# Side-chain recognition between a minibinder and an archaeal DUF1947 protein

The surface that the binder covered on its target, an archaeal DUF1947 domain-containing protein, was assembled from helices, strands and loops. It combined a patch of aliphatic and aromatic side chains with several charged ones. The binder was a helical miniprotein of 83 residues. All structures and effects on binding described here were computed, and none was measured.

Target sequence: MARAGRELKLKGRHRLKEKEARRILEGLKENFGIELEEESLDIARLGEVEVILSRKEPLLFRRPGEVWVPTLYLLLKHPEAKRRVTVDMGGVKAVSGGANVMAPGVVDCYREVKEGDIVWVADERHGRPLAVGVALMDSEKMVRERRGVAVKSLHHVGDRIWEIGAETS

Starting binder sequence: PPPPLSPEELRLIRRYAELLHDGEAGSAAAREARESFRQVMARHGVPVDDGTSPYEAVERLRAKHPAQKEKLDQILLLLIPLQ

The predicted pose of the binder on its target:
């Protein structure tokens, strides 16, 4: 079966304006504690999604009018980023494949997470990012609730955003 | 110090990880990719047999090549579901 996004290509790639780049960098620092090292950022479209890139690596994406979402490529560079949700090993396969995070699978949650926040999901054993999504519960509920969806998945390994950076040439 | 992984070697390792991630472990493509993976890993001092976890093999390779950790971490993400 072909991977998601193989039939779509980036369009309209151009250099992100300096003022816009500064706003994005400020948001990353505020929300995730990420200080981005790339100084030259481009913006492009993949279908209805806007993507911010450095060279071949997608760092952020969003639907127009929504907030910027960090990619797994960016989170790999920042393992101490804020807004981490840790899941038990029983949920890793499903979440890596794009499933939502169910509350019983949550082991830990960054203390300042609120409902509606963009969060990233890591496995308990290795601490590696599996997915990025929207918190549907705040940090206290996430670890206390034994039912319901804790994180709605937006981005996972092997999806169309991932495929942008998978090209090696 | 071990020689760095070449771009072709990284591509071969990644190809096998992608086939495993896509559920194609039993395919002819995966058998060919597994042999290439094994040869690359052996060249870099990471022996792989039928009992060796691909994830753990790539982790050992990453430890030998810290300057190339970014690409190897991406490959590890493809292999996490196998753990």

In the starting model, binder helix 4 made most of the contacts, laying L77, L78 and I80 across target L76, L130, V157 and W162. Helix 3 met the target loop bearing H126 and R128, and helix 1 reached target R3. Each mutant was made from, and compared with, the best design at that point, called the template.

1. E to Y at position 70, in helix 4, gave a far better predicted binder. The glutamate had formed a salt bridge with target K77. The tyrosine lay against target E57, L76 and K77 and hydrogen-bonded to E57. An aromatic ring can cover a leucine and the hydrocarbon stems of charged residues while its hydroxyl serves a carboxylate, which probably explained the gain. Binder Y55 lost contact with target H126, and binder Q74 lost its hydrogen bond to target E57, but the mutant still became the template.

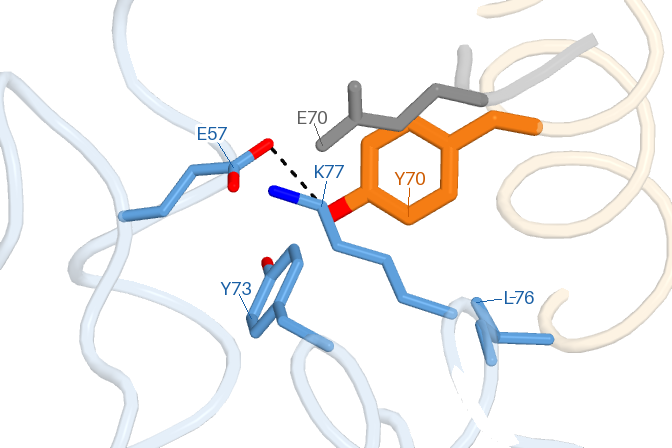
E to Y at position 70, with the old side chain in gray, the new one in orange, and target E57, Y73, L76 and K77 in blue. Each close-up shows one of several predicted models, with close polar atoms joined by dashes; only those that persist from model to model count as bonds in the text.

2. R to S at position 11, in helix 1, left predicted affinity about the same. The arginine had only grazed target S169, so little was given up when the shorter serine found no lasting partner. Elsewhere, binder P81 settled against target K93, while binder E18 left target R3. The template kept its arginine.

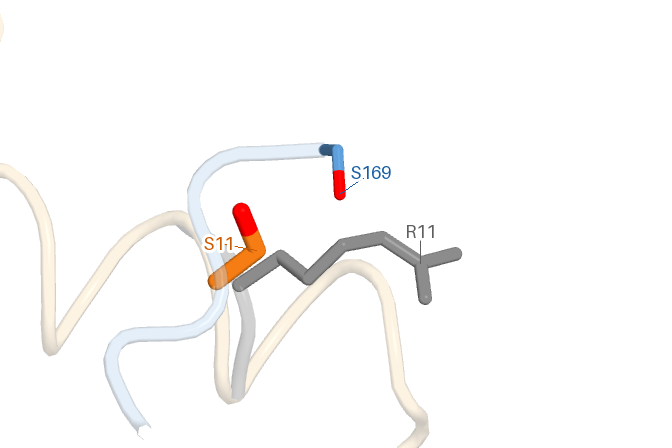
R to S at position 11, shown with target S169.

3. D to N at position 22, also in helix 1, was predicted to be harmless, though of no benefit. The neutral amide gave up the aspartate's salt bridge to target R3, and binder E18 lost touch with R3 too, while binder Y55 regained its hydrogen bond and packing with target H126. Either the bridge was worth little or these changes offset each other. The mutation was not retained.

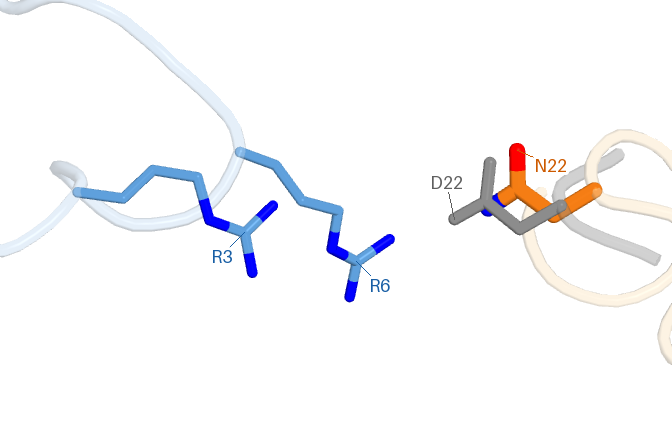
D to N at position 22, shown with target R3 and R6.

4. With E to G at position 59, in helix 3, the design ranked worse and was set aside. The glutamate had paired with target R128, whereas glycine had no side chain to offer, and no other contact changed. The lost salt bridge was a likely cause, although glycine may also have made the helix less stable.

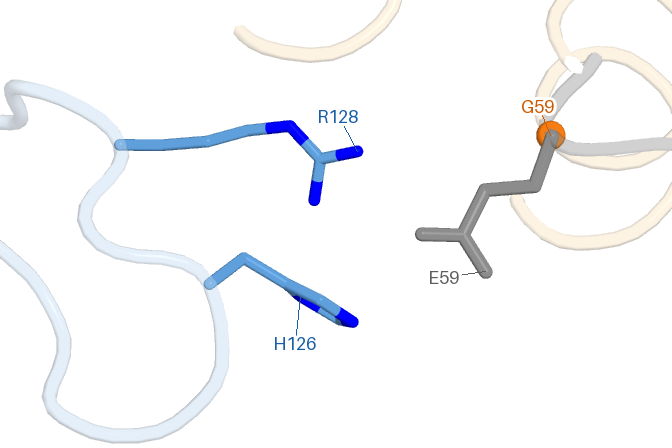
E to G at position 59, shown with target H126 and R128.

5. R to G at position 11 ranked about level with the template, which stayed in place. The faint contact with target S169 disappeared, binder E18 again parted from target R3, and binder Y55 came to rest on target H126. Since serine and glycine were both tolerated, the arginine appeared to contribute little to recognition.

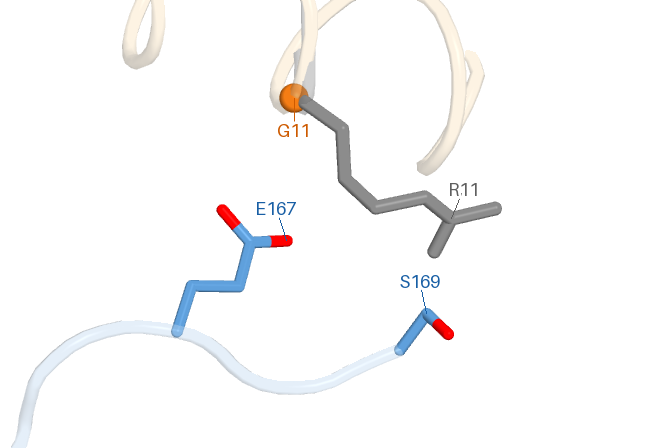
R to G at position 11, shown with target E167 and S169.

6. P to G at position 81, near the end of helix 4, was predicted to be helpful and was carried forward. In the template the proline had only brushed target K93 and S96, and the glycine made similarly faint contact with these and with V92, so the local contacts did not explain the gain. Further away, binder H21 acquired a hydrogen bond to the backbone of target V157, and binder R11 and Y55 met target T168 and H126, respectively. Removing the rigid proline ring may have let the binder seat itself differently.

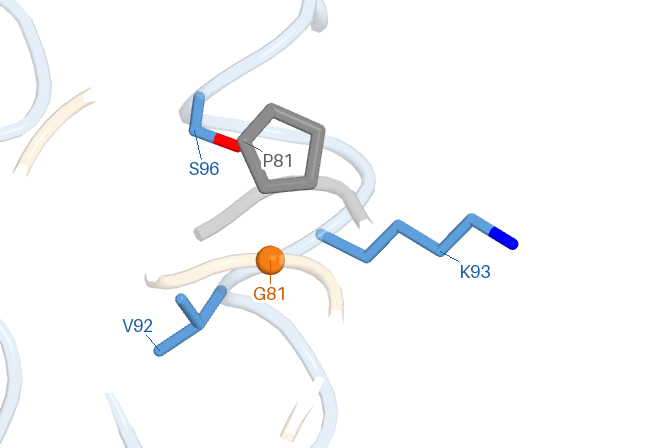
P to G at position 81, shown with target V92, K93 and S96.

7. D to S at position 22 made no appreciable difference to predicted affinity and was not adopted. The salt bridge to target R3 was lost, along with the contacts of binder E18 with R3 and of binder R11 with target T168. This time no new contact appeared in compensation, which strengthened the inference that the bridge was dispensable.

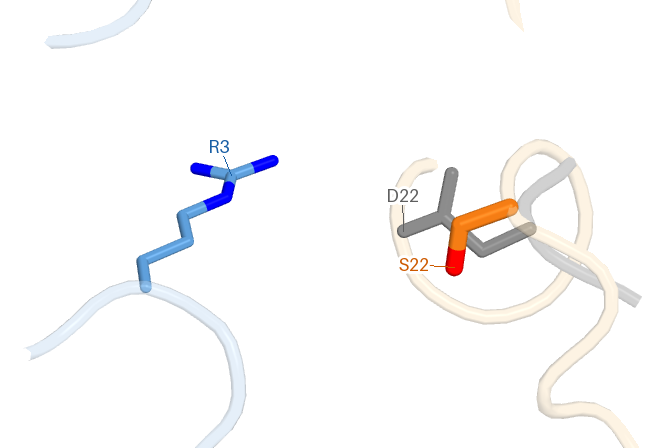
D to S at position 22, shown with target R3.

8. Q to K at position 74, in helix 4, produced neither a better nor a poorer predicted binder. The glutamine had rested against target Y73, L76 and W162. Of these the lysine kept only Y73, but it added salt bridges to target E57 and E167. Binder E59 and Q83 gained hydrogen bonds to the target, while binder H21 and Y70 lost theirs to its backbone. The new polar contacts seemed merely to repay what was lost, and the template kept its glutamine.

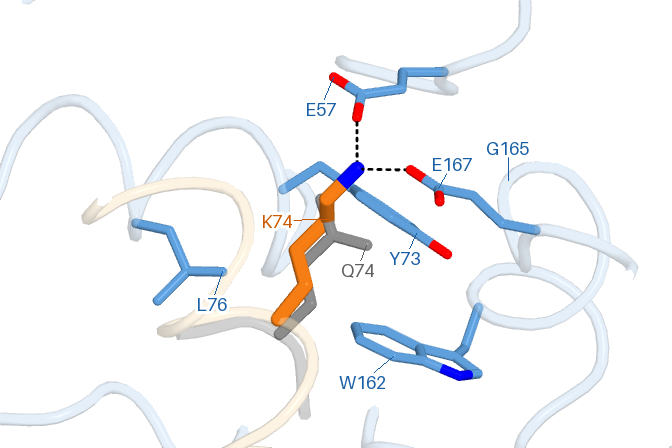
Q to K at position 74, shown with target E57, Y73, L76, W162 and E167.

9. After L to Y at position 78, in helix 4, predicted affinity was higher. The tyrosine preserved the leucine's contacts with target V157 and W162 and added a hydrogen bond to W162. Its binder neighbor L77 now reached target L72, although binder R11 left target T168 and binder H21 no longer leaned on V157. The benefit plausibly came from adding a polar interaction without surrendering the position's nonpolar packing. This mutant became the template.

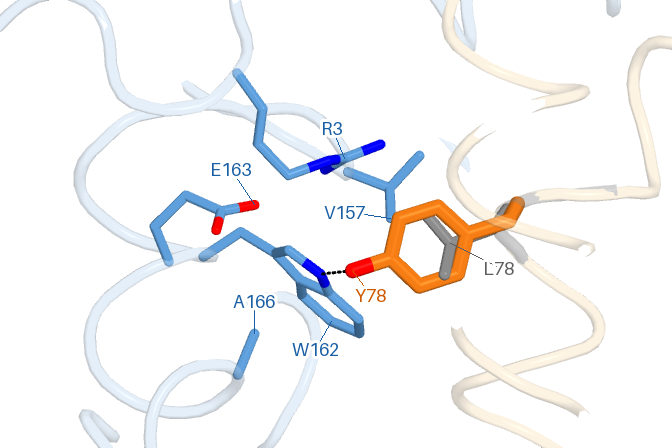
L to Y at position 78, shown with target R3, V157, W162, E163 and A166.

10. L to F at position 77, in helix 4, gave a far poorer predicted binder and was discarded. The leucine had nestled among target L72, L76, R128, P129, V157 and W162, and the phenylalanine touched all of these except R128. Binder L76 also lost R128, and binder Y70 lost its hydrogen bond to the backbone of target Y73, while binder D73 and Q83 gained contacts. Because both side chains are hydrophobic, size and shape were the probable difficulty, with the ring disturbing the fit around it.

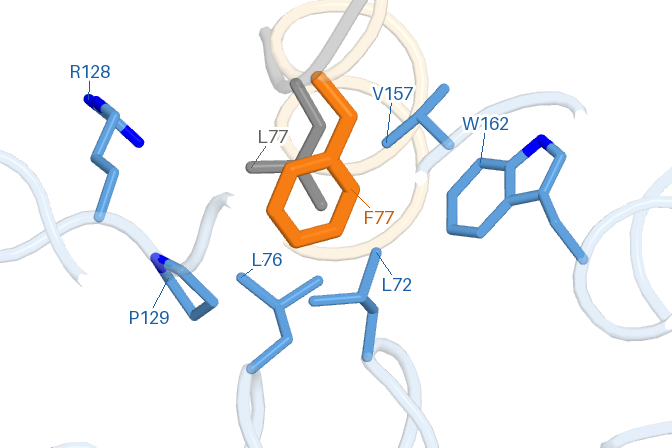
L to F at position 77, shown with target L72, L76, R128, P129, V157 and W162.

11. I to V at position 80, in helix 4, was predicted to be neutral. The isoleucine had touched target V92, D123, H126 and L130. The valine kept V92 and L130 and exchanged the others for R128. Binder Q83 gained hydrogen bonds to target D123 and R125, while binder Y55 and L76 lost their packing against R128. A slightly smaller branched side chain apparently sufficed for the nonpolar contacts, but the template was unchanged.

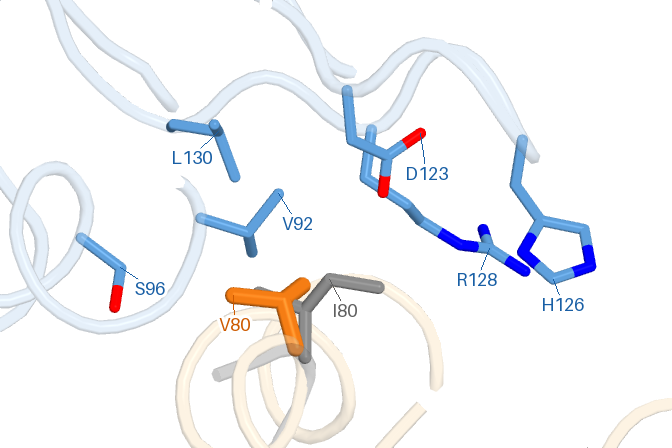
I to V at position 80, shown with target V92, D123, H126, R128 and L130.

12. Y to R at position 70 lowered predicted affinity, so the tyrosine stayed. The arginine formed a salt bridge with target E57 but brought its positive charge close to target K77. It also gave up the ring's packing against target E57, L76 and K77 and the hydrogen bond to the backbone of target Y73. With opposite target charges so near each other, glutamate and arginine could each complement only one, which may be why a neutral ring spanning both was preferred.

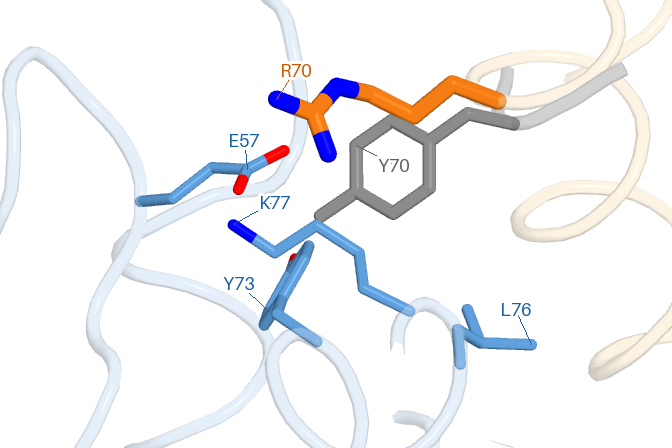
Y to R at position 70, shown with target E57, Y73, L76 and K77.

13. The mutant with D to E at position 22 ranked about the same as the template and did not replace it. Although the charge was conserved, the longer side chain did not maintain the salt bridge to target R3, and no other contact changed. This was the cleanest indication that the ion pair added little.

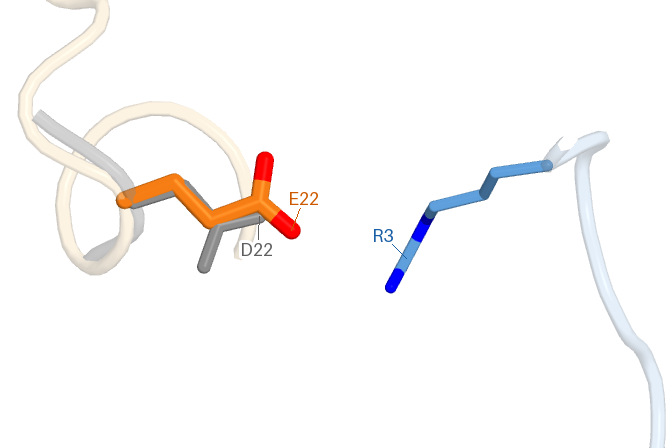
D to E at position 22, shown with target R3.

14. Q to A at position 74 was predicted to be harmful and was not kept. The alanine still touched target W162 but fell short of target Y73 and L76. Binder L77 lost target L72 and binder Y55 lost its packing against target R128, while binder H21 regained its packing against V157. Taken with the tolerated lysine, this suggested that the position needed a side chain long enough to reach target Y73 and its surroundings.

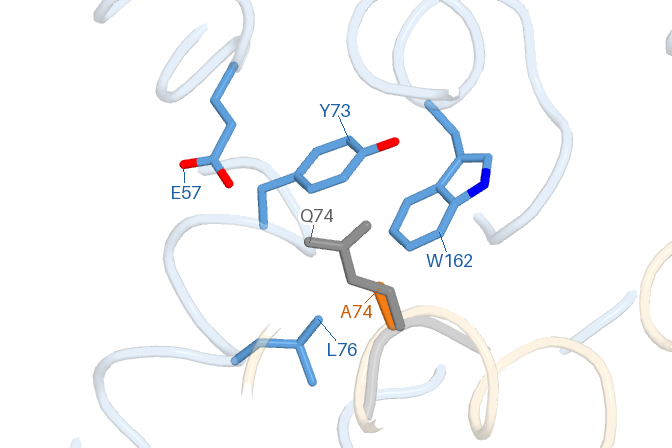
Q to A at position 74, shown with target E57, Y73, L76 and W162.

15. L to W at position 77 ranked far worse, and the leucine remained. The tryptophan kept most of the leucine's partners, added target Y73, and hydrogen-bonded to the backbone of target P129 instead of lying against that residue. Its own contacts therefore did not account for the result. However, binder H21 and Y70 lost their hydrogen bonds to the target backbone, and binder Y55 no longer lay along target R128. As with phenylalanine, a bulky ring seemed to be accommodated at the expense of the surrounding interface.

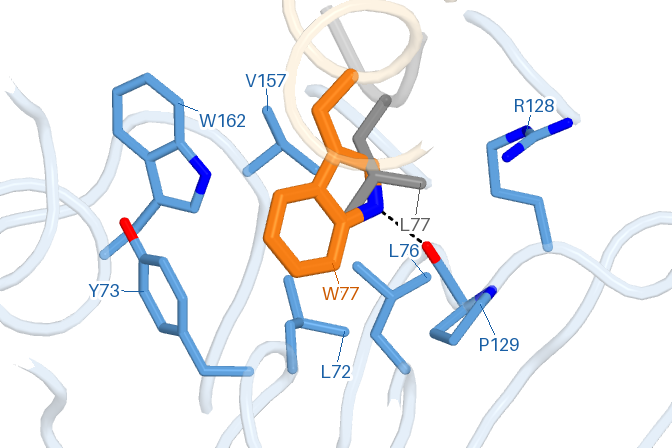
L to W at position 77, shown with target L72, Y73, L76, R128, P129, V157 and W162.

16. I to E at position 80 made a poorer predicted binder, which was set aside. The glutamate kept contact with target L130 and formed a salt bridge with target R128, but it lost target V92 and H126 and placed its carboxylate near that of target D123. Valine had been tolerated while remaining uncharged and touching V92, so charge repulsion and reduced nonpolar contact were the likely costs.

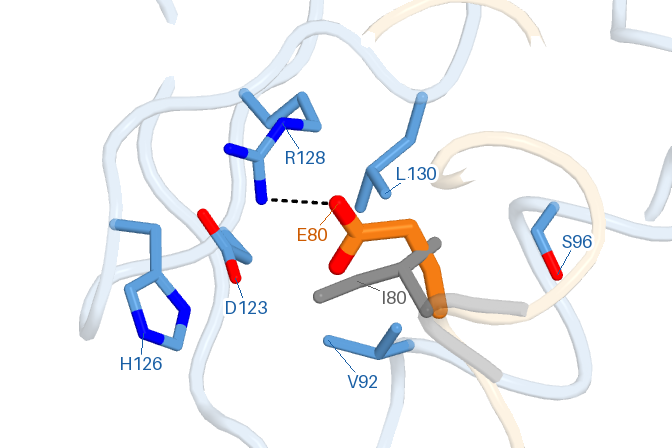
I to E at position 80, shown with target V92, D123, H126, R128 and L130.

17. With D to R at position 22, predicted affinity was essentially unchanged, and the template stood. The salt bridge to target R3 vanished, and the arginine found no stable partner on the target. Binder H21 gained packing against target V157, while binder Y55 lost it against target R128. Even charge reversal was tolerated, perhaps because a flexible side chain could turn away from R3.

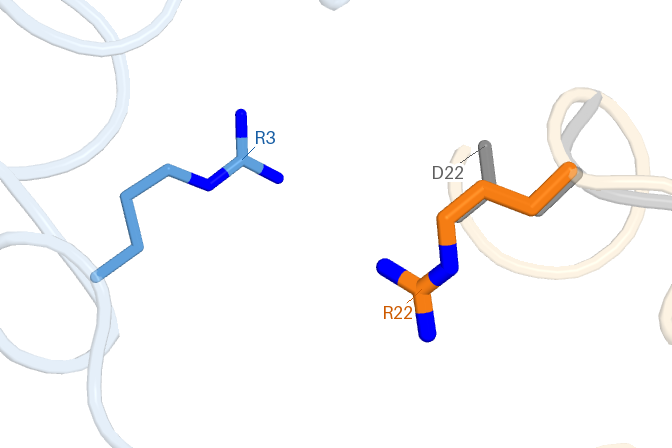
D to R at position 22, shown with target R3.

The best design was mutant 9, which carried E to Y at position 70, L to Y at position 78 and P to G at position 81. It was a far better predicted binder than the starting design, and its interface was modelled with confidence.

Final binder sequence: PPPPLSPEELRLIRRYAELLHDGEAGSAAAREARESFRQVMARHGVPVDDGTSPYEAVERLRAKHPAQKYKLDQILLYLIGLQ

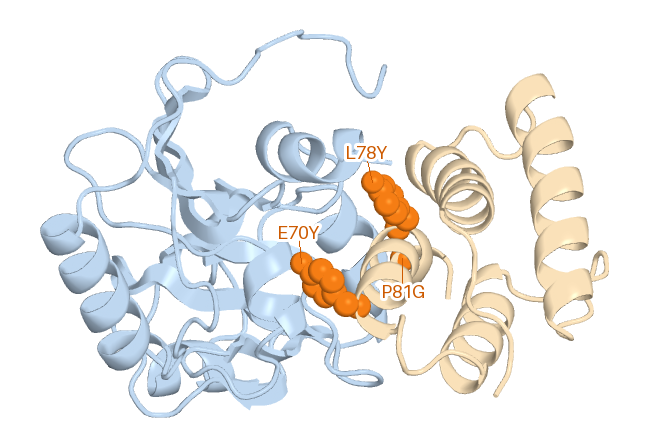
The whole final complex, with the target in pale blue, the binder in pale orange and the side chains that differ from the start as orange spheres.

On this target, the predictions favored an interface carried mainly by binder helix 4. They favored leucine at position 77, among the target's nonpolar side chains, and tyrosines at positions 70 and 78, where each combined packing with hydrogen bonding. Position 74 suited a long polar side chain such as glutamine or lysine, position 80 suited isoleucine or valine, and position 81 did better with glycine than with proline. In helix 3, glutamate at position 59 was worth keeping opposite target R128, whereas positions 11 and 22 in helix 1 accepted every replacement tried. The predictions argued against bulky aromatics at position 77, charged residues at 70, an acid at 80, and cutting back the side chains at 59 or 74.